Our target is a bacterial Tc1-like transposase DDE domain-containing protein, with this sequence: MLEEKIPENISLEDVEIWFQDEARVGQRGTVARMWAEKGTRPRIVRQQQFESAYIFGAVCPARDFGVGLILPYSNTESMLIHLKHISASIPKGKHAAIIMDRASWHTTKNIKKFLNITIIHLPAASPELNPTEQIWQHLRRRELSNRCFKDYMEILDVCAIAWNNFIHEKGAIKNLCTRKWACEF

We start from this 91-residue minibinder: QDDAGPKMEVIINVKKNGSSYINVYLLDEDGNKIFGFVFQVDVNDPDFKKQLIDLLKEILALHRKEADKRGDEMMKKAANKLERYIKELEQ

A model of the two together, with the target as the first chain:
């Protein structure tokens, strides 16, 4: 299956397996139900700031390597920036087979821009095949554990610390994200 | 005149193993952070400045598109400040 997706001109020994996903980290307790007087609708006073940060993360377990981008939005353009960032981090002569969850994005038509990347969508209900949920659980147990963030800037700062501590911990990506099924081809 | 108030902070956090990430913050006239993003770069890469500028340009384009879509004047002001910073980096 994976071999069928890789362009025939690419030697399989030059292929790196990558896992990609994104996580949303929002504020807690910043939006509360408000009691309304009869005939009025309660108004939530919105600060002119974002309410969530999105961590776009990709890892290559074989190299114990990861790349991250943290933005206040999640859309096709954000994903394309993330893919460009990944493409730039792939060693010369190597090709990335990037494993993503099925139906995550409408990005397939735009992916042909990256000659050193092949996107591989996993079948539905295959969580054991993609280690990215274990990454998010790892961050939630540490820097992102059950806490209220006061604003978007705090969310951004803590997400940056959490992601960068993870990817810079020697062996962490390799130990958490290596999957035997991906290594056999 | 128009640039006497708001500032931009760029913080480069360098780890001992040479890896780094960059926090970019845009500030209002009172010094409050109004926008920000984070990305990883390799400060030891000879093309570091080019990589930084390229990523900033991509993020500027996205942020400007979102500002126009939402009709948000504060986001448009933030985009203009980011654009000026990129031009200064290119000099």
């Amino acid at each position: 299956m994976l071999e069928e997706k890789i362009p025939e001109n690419i030697s399989l020994e030059d292929v790196e397996i990558w896992f990609q996903d994104e996580a949303r980290v929002g504020q807690r307790g910043t939006v509360a139900r408000m009691w309304a007087e009869k005939g009025t609708r309660p108004r939530i006073v919105r600060q002119q700031q974002f309410e969530s940060a999105y961590i776009f993360g990709a890892v290559c377990p074989a190299r114990d390597f990861g790349v991250g981008l943290i933005l206040p939005y999640s859309n096709t353009e954000s994903m394309l920036i993330h893919l460009k960032h990944i493409s730039a981090s792939i060693p010369k002569g190597k090709h990335a087979a990037i494993i993503m969850d099925r139906a995550s994005w409408h990005t397939t038509k735009n992916i042909k821009k990256f000659l050193n990347i092949t996107i591989i969508h996993l079948p539905a209900a295959s969580p054991e095949l993609n280690p990215t949920e274990q990454i998010w659980q790892h961050l939630r147990r540490r820097e992102l554990s059950n806490r209220c963030f006061k604003d978007y800037m705090e969310i951004l700062d803590v997400c940056a610390i959490a992601w960068n501590n993870f990817i810079h911990e020697k062996g962490a990506i390799k130990n958490l994200c290596t999957r035997k099924w991906a290594c056999e081809f | 005149q128009d640039d006497a108030g708001p500032k931009m902070e760029v913080i480069i956090n360098v780890k001992k193993n040479g890896s780094s990430y960059i926090n970019v913050y845009l500030l209002d006239e009172d010094g409050n952070k109004i926008f920000g993003f984070v990305f990883q770069v390799d400060v030891n890469d000879p093309d570091f400045k080019k990589q930084l500028i390229d990523l900033l340009k991509e993020i500027l384009a996205l942020h400007r598109k979102e500002a126009d879509k939402r009709g948000d004047e504060m986001m448009k002001k933030a985009a203009n400040k980011l654009e000026r910073y990129i031009k200064e980096l290119e000099q």

The site is a stretch of target strand, Gly68 to Leu71, flanked by helices and loops. The binder pairs its third strand with it, backbone to backbone. On one side, the binder's second strand faces the target helix running from Tyr152 to His168. On the other, its first helix lies against target Tyr73 and the helical residues from Glu77 to Lys84. All the structures and binding effects here are computed with a model, not measured. We compare each mutant with the baseline, meaning the best design so far.

We begin with N17D, in a binder loop where Asn17 only grazes target His168. Predicted binding is about the same, so the starting design remains the baseline. Asp17 makes no lasting contact with the target, and its charge probably sits too far out to matter.

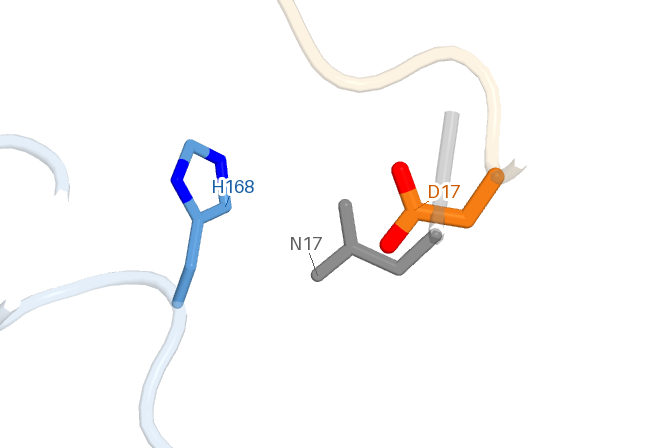
N17D is shown with the old side chain in gray, the new one in orange and target His168 in blue. The close-ups each come from a single predicted structure, whose polar contacts are dashed; only those that persist from model to model count as bonds in the text.

Q40F takes us to the binder's third strand, where Gln40 makes a backbone hydrogen bond to target His85. Computed binding goes up, and this mutant becomes the baseline. Phe40 keeps that bond, adds a backbone pairing with target Gly68, and nestles among Gly68, Ile70, Ala160, Trp163, Asn164 and Ile167. The likely reason is that the ring fills a largely hydrophobic pocket between the target's strand and helix, which a polar glutamine leaves unused.

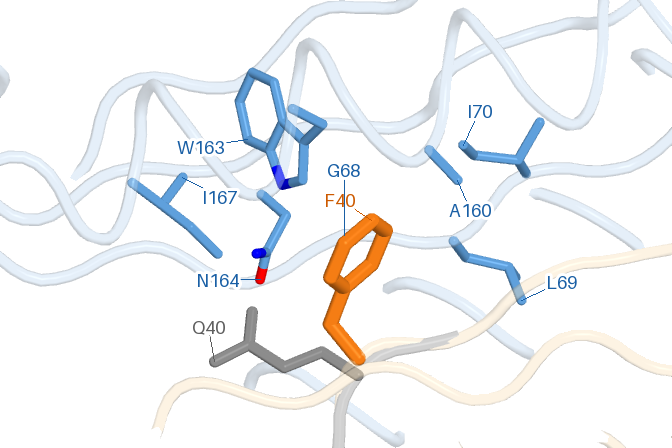
Q40F is shown with target Gly68, Ile70, Ala160, Trp163, Asn164 and Ile167.

On the same strand, G36Y replaces a glycine whose backbone hydrogen-bonds to target Tyr152. Predicted binding is far weaker, and we keep the glycine. The bond to Tyr152 survives, but the binder's first helix suffers: Ile59, Leu62 and His63 lose touch with target Leu71, Ser78 and Tyr73, respectively. This suggests that there is no room for the ring, and that the binder shifts to accommodate it.

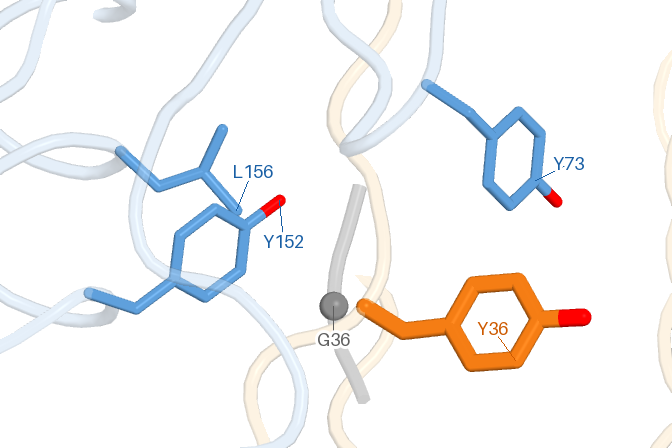
G36Y appears beside target Tyr73, Tyr152 and Leu156.

Now consider E66Q in the binder's first helix. Glu66 rests against target Tyr73 and hydrogen-bonds to Asn75. Computed binding hardly moves, and the baseline stands. Gln66 still touches Tyr73, although the Asn75 bond disappears, along with some contacts made by binder Leu62, His63 and Met75. Apparently neither the charge nor that hydrogen bond is essential here.

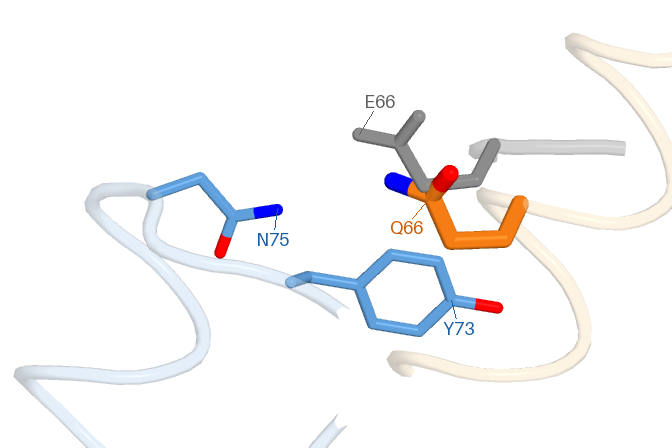
E66Q is drawn with target Tyr73 and Asn75.

V38R sits in the middle of the binder's third strand. Val38 pairs its backbone with target Ile70 and tucks its side chain against Ile70, Leu156 and Ala160. The substitution is predicted to diminish binding sharply, so valine stays. The mutant cannot be placed reliably on the target, which leaves us no new contacts to read. A reasonable inference is that a long, charged side chain fits poorly into this snug, nonpolar spot.

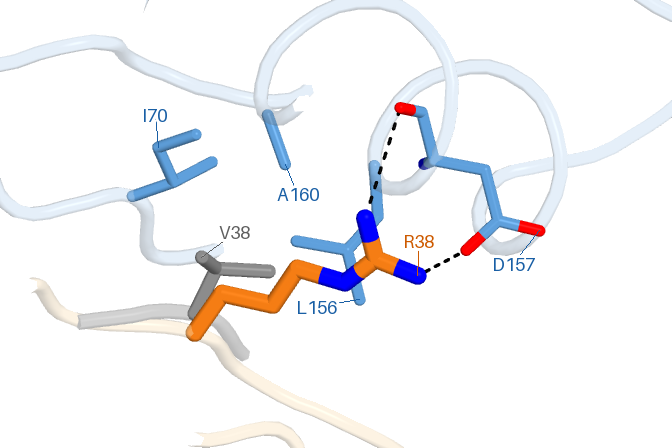
V38R is shown with target Ile70, Leu156, Asp157 and Ala160.

In the binder's second strand, Y21I replaces a tyrosine lying across target Ala160 and Asn164. Computed binding goes down, and we retain the tyrosine. Ile21 reaches only Asn164, while binder Phe40 and Ile59 lose target Ile70 and Leu71. New contacts from binder Gln51 and Leu55 to target Ala88 and His85 do not make up the difference. The broad ring probably covers the target helix in a way the shorter isoleucine cannot.

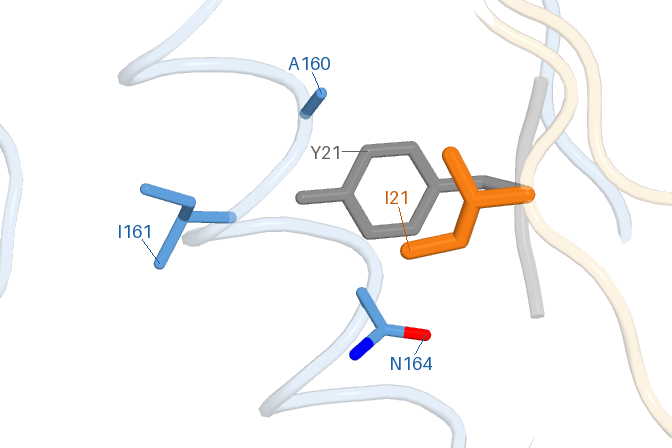
Y21I appears with target Ala160, Ile161 and Asn164.

Back in the binder's first helix, L62Q changes a leucine that sits against target Tyr73, Ser78 and Ile81. Predicted binding is weaker, so the baseline holds. Gln62 is well connected, touching Tyr73, Glu77 and Ile81 and hydrogen-bonding to Asn75 and Ser78, though binder Met75 loses target Phe50. Why might those new bonds fall short? An amide must give up its bonds to water to enter an interface, so they may not repay the loss of leucine's hydrophobic packing.

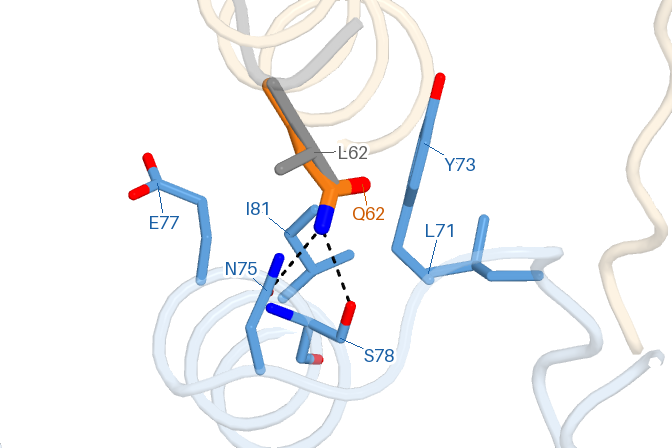
L62Q is drawn among target Tyr73, Asn75, Glu77, Ser78 and Ile81.

F40I revisits binder Phe40, which pairs with target Gly68 and occupies the pocket between Ile70 and Trp163. Computed binding goes down steeply, and phenylalanine stays. Ile40 retains the His85 bond and touches Trp163 and Ile167, but loses the rest of the pocket and the Gly68 pairing. Being hydrophobic seems insufficient here without the size and shape of the ring.

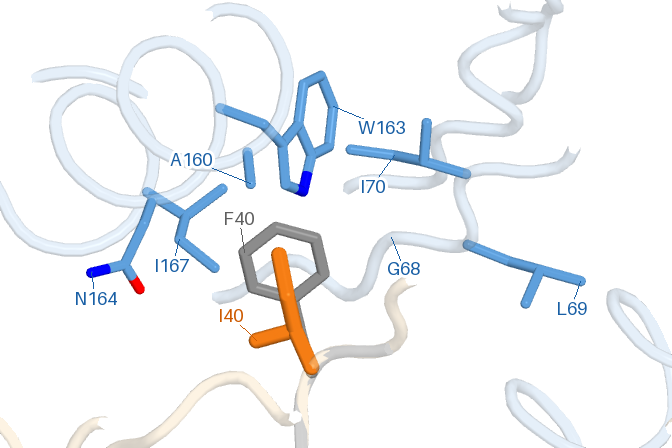
F40I is shown with target Gly68, Ile70, Ala160, Trp163, Asn164 and Ile167.

E58D shortens an acidic side chain in the binder's first helix, where Glu58 touches target Ile81 and forms a salt bridge with Lys84. Predicted binding is essentially unchanged, and we continue with glutamate. Asp58 preserves both interactions, perhaps because the flexible lysine can adjust to a shorter partner.

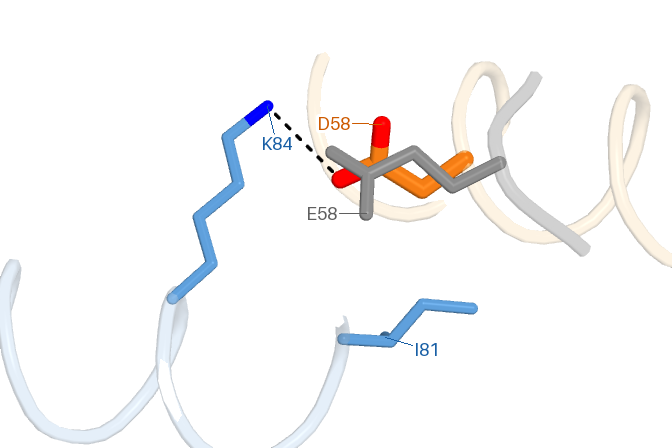
E58D appears beside target Ile81 and Lys84.

With G36V we return to binder Gly36 and its backbone bond to target Tyr152. This substitution is predicted to diminish binding, though less severely than tyrosine, and we again keep glycine. Val36 touches target Tyr152 and Leu156, but the backbone bond is gone, and binder Ile59 parts from target Leu71. Both mutants at this position fit the idea of a tight space, where a bigger side chain costs more.

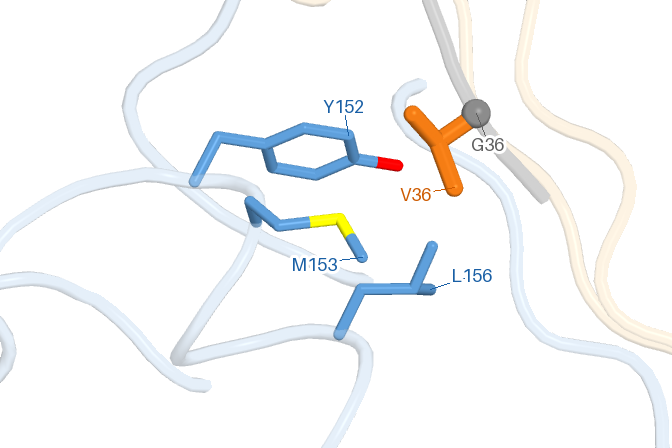
G36V is drawn with target Tyr152, Met153 and Leu156.

V41L lies in the loop just past the binder's third strand, where Val41 has no consistent contact with the target. Predicted binding is stronger, so V41L joins Q40F in the baseline. Leu41 now leans on target His85, as does binder Leu55, and leucine's extra reach is the likely explanation. The Leu55 contact also appears in Y21I, L62Q and F40I, so by itself it is no guarantee of a gain.

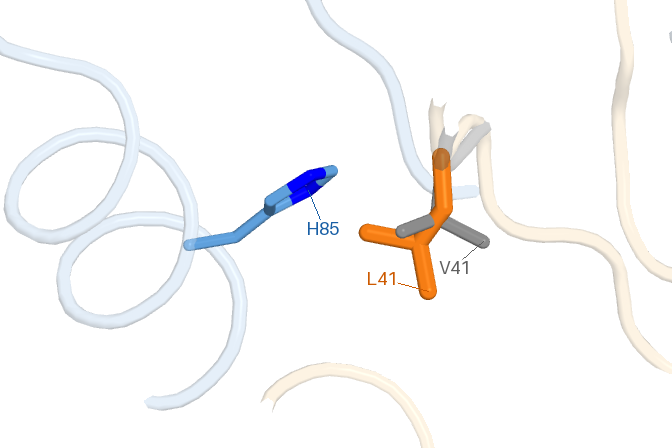
V41L is shown next to target His85.

Next comes F40P, replacing the binder phenylalanine that fills the pocket and makes backbone bonds to target Gly68 and His85. Predicted binding is much weaker, and the baseline is unchanged. Pro40 touches target Val67, Gly68 and His85, but both bonds and most of the pocket contacts vanish. Proline has neither a backbone NH to donate nor a side chain that reaches far, so it probably undermines strand pairing and packing together.

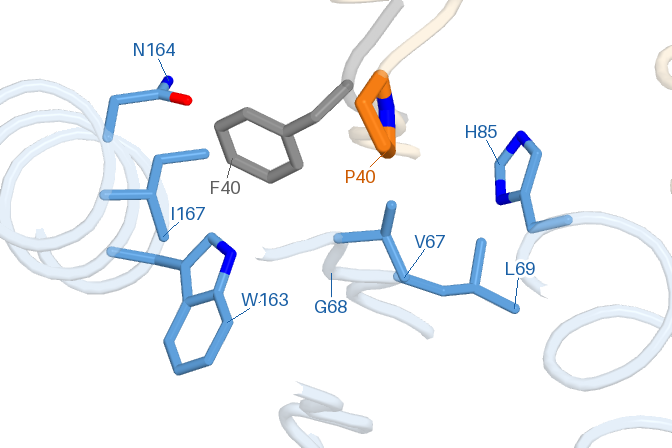
F40P appears with target Val67, Gly68, His85, Trp163, Asn164 and Ile167.

F37W enlarges an aromatic residue on the binder's third strand, where Phe37 lies against target Leu71. Computed binding stays about level, and we keep phenylalanine. Trp37 makes the same contact, while binder Ile59 loses target Ile81. The position seems to have room for a larger ring but nothing further to offer it.

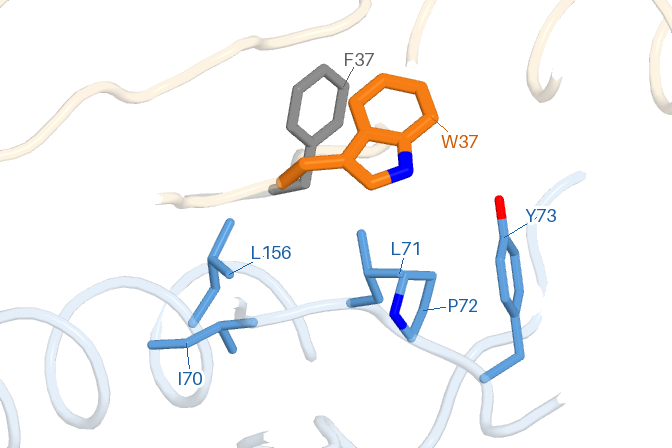
F37W is drawn with target Ile70, Leu71, Pro72, Tyr73 and Leu156.

F40L puts leucine in place of binder Phe40, with its pocket contacts and its pairing to target Gly68. Computed binding goes down a long way, so Phe40 remains. Leu40 holds only the backbone bond to target His85, and nearby binder Val38 loses target Ala160. Taken with glutamine, isoleucine and proline, this points to a pocket that prefers a large, flat ring, whose fit may also hold the backbone in place against Gly68.

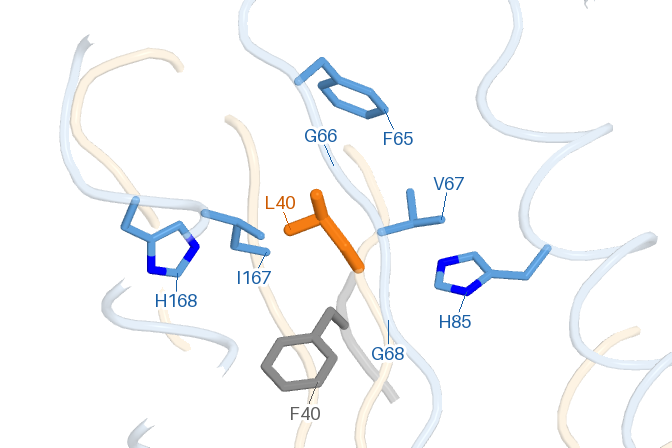
F40L is shown with target Val67, Gly68, His85, Ile167 and His168.

S20N is on the binder's second strand, where Ser20 just brushes target Asn164. Predicted binding is weaker, and serine stays. Asn20 makes only glancing contact with Asn164 and His168, so the contacts do not explain this result.

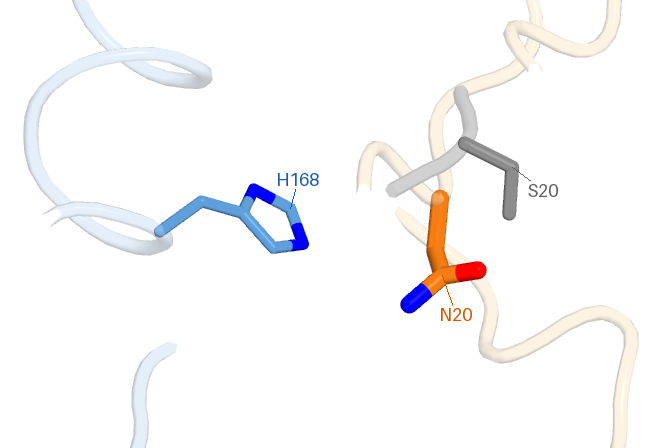
S20N appears near target His168.

E58I swaps an acid for a hydrophobic side chain. In the current baseline, binder Glu58 lies against target Ile81 and Lys84 and forms a salt bridge with the lysine. Computed binding goes down, and we keep glutamate. Ile58 still touches both residues, but cannot form the bridge. Since aspartate is tolerated, the negative charge probably matters more than the exact length of the side chain.

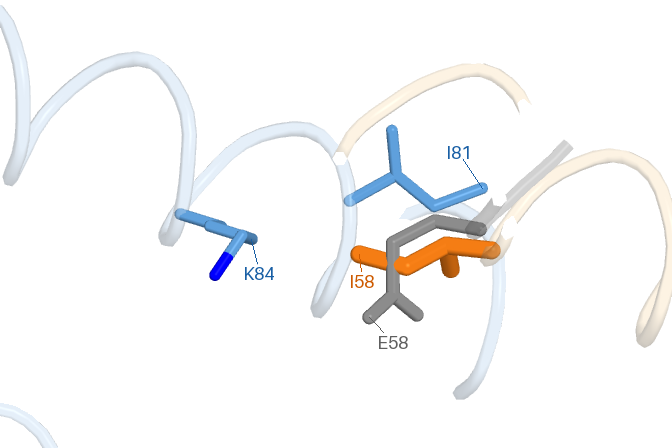
E58I is drawn beside target Ile81 and Lys84.

F39L changes a residue of the binder's third strand, Phe39, which only skims target Gly68 and Leu69. The substitution is predicted to boost binding, and we carry it forward. Leu39 is just as lightly engaged. Elsewhere, binder Asn23 gains a hydrogen bond to target Asp157 and binder Tyr25 settles against Leu156, while Phe40 loses target Ile167. The binder's sheet may sit a little differently, but the contacts of Leu39 itself do not account for the gain.

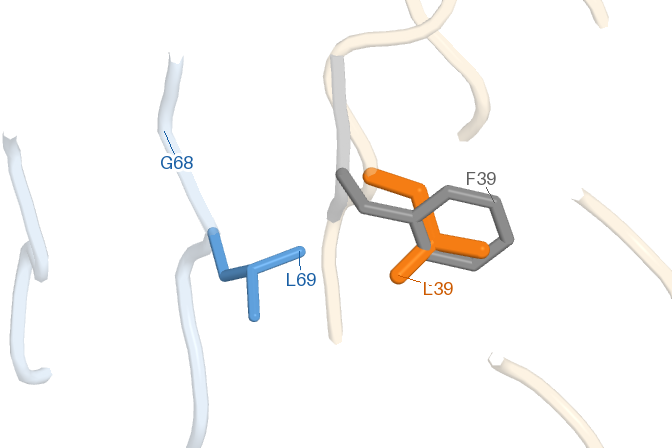
F39L is shown with target Gly68 and Leu69.

The best design of the series therefore combines F39L, Q40F and V41L. Its predicted binding is far stronger than that of the start, and its interface is modelled with confidence. Here is its sequence: QDDAGPKMEVIINVKKNGSSYINVYLLDEDGNKIFGFVLFLDVNDPDFKKQLIDLLKEILALHRKEADKRGDEMMKKAANKLERYIKELEQ

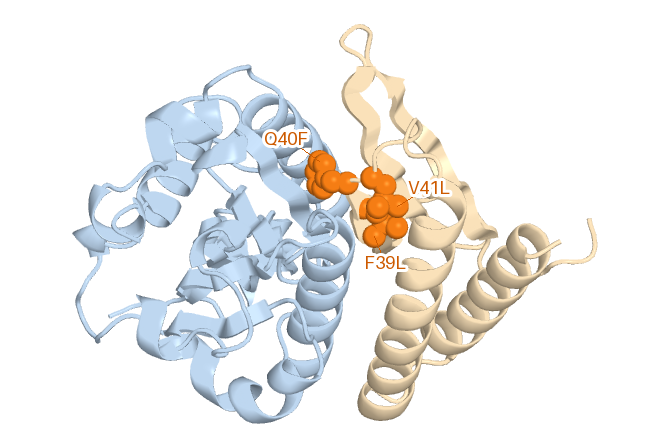
The whole final complex is shown with the target in pale blue, the binder in pale orange and the side chains changed by F39L, Q40F and V41L as orange spheres.

So what does this target want from a binder? The predictions favor a central strand that pairs with target Gly68 and Ile70 and carries closely fitted residues: glycine at binder position 36, a compact hydrophobic valine at 38, and phenylalanine at 40 for the pocket beside target Trp163. They also favor leucine at 41, reaching target His85, and leucine at 39, for less clear reasons. On the flanks, they prefer tyrosine at binder position 21 over target Ala160 and Asn164, leucine at 62 against target Tyr73 and Ile81, and an acid at 58 facing target Lys84.

Binder positions 17, 37 and 66 tolerate the conservative substitutions we have seen. The changes to avoid, by these predictions, are added bulk at 36, arginine at 38, loss of the ring at 40 or 21, polar glutamine at 62, loss of the charge at 58, and asparagine at 20.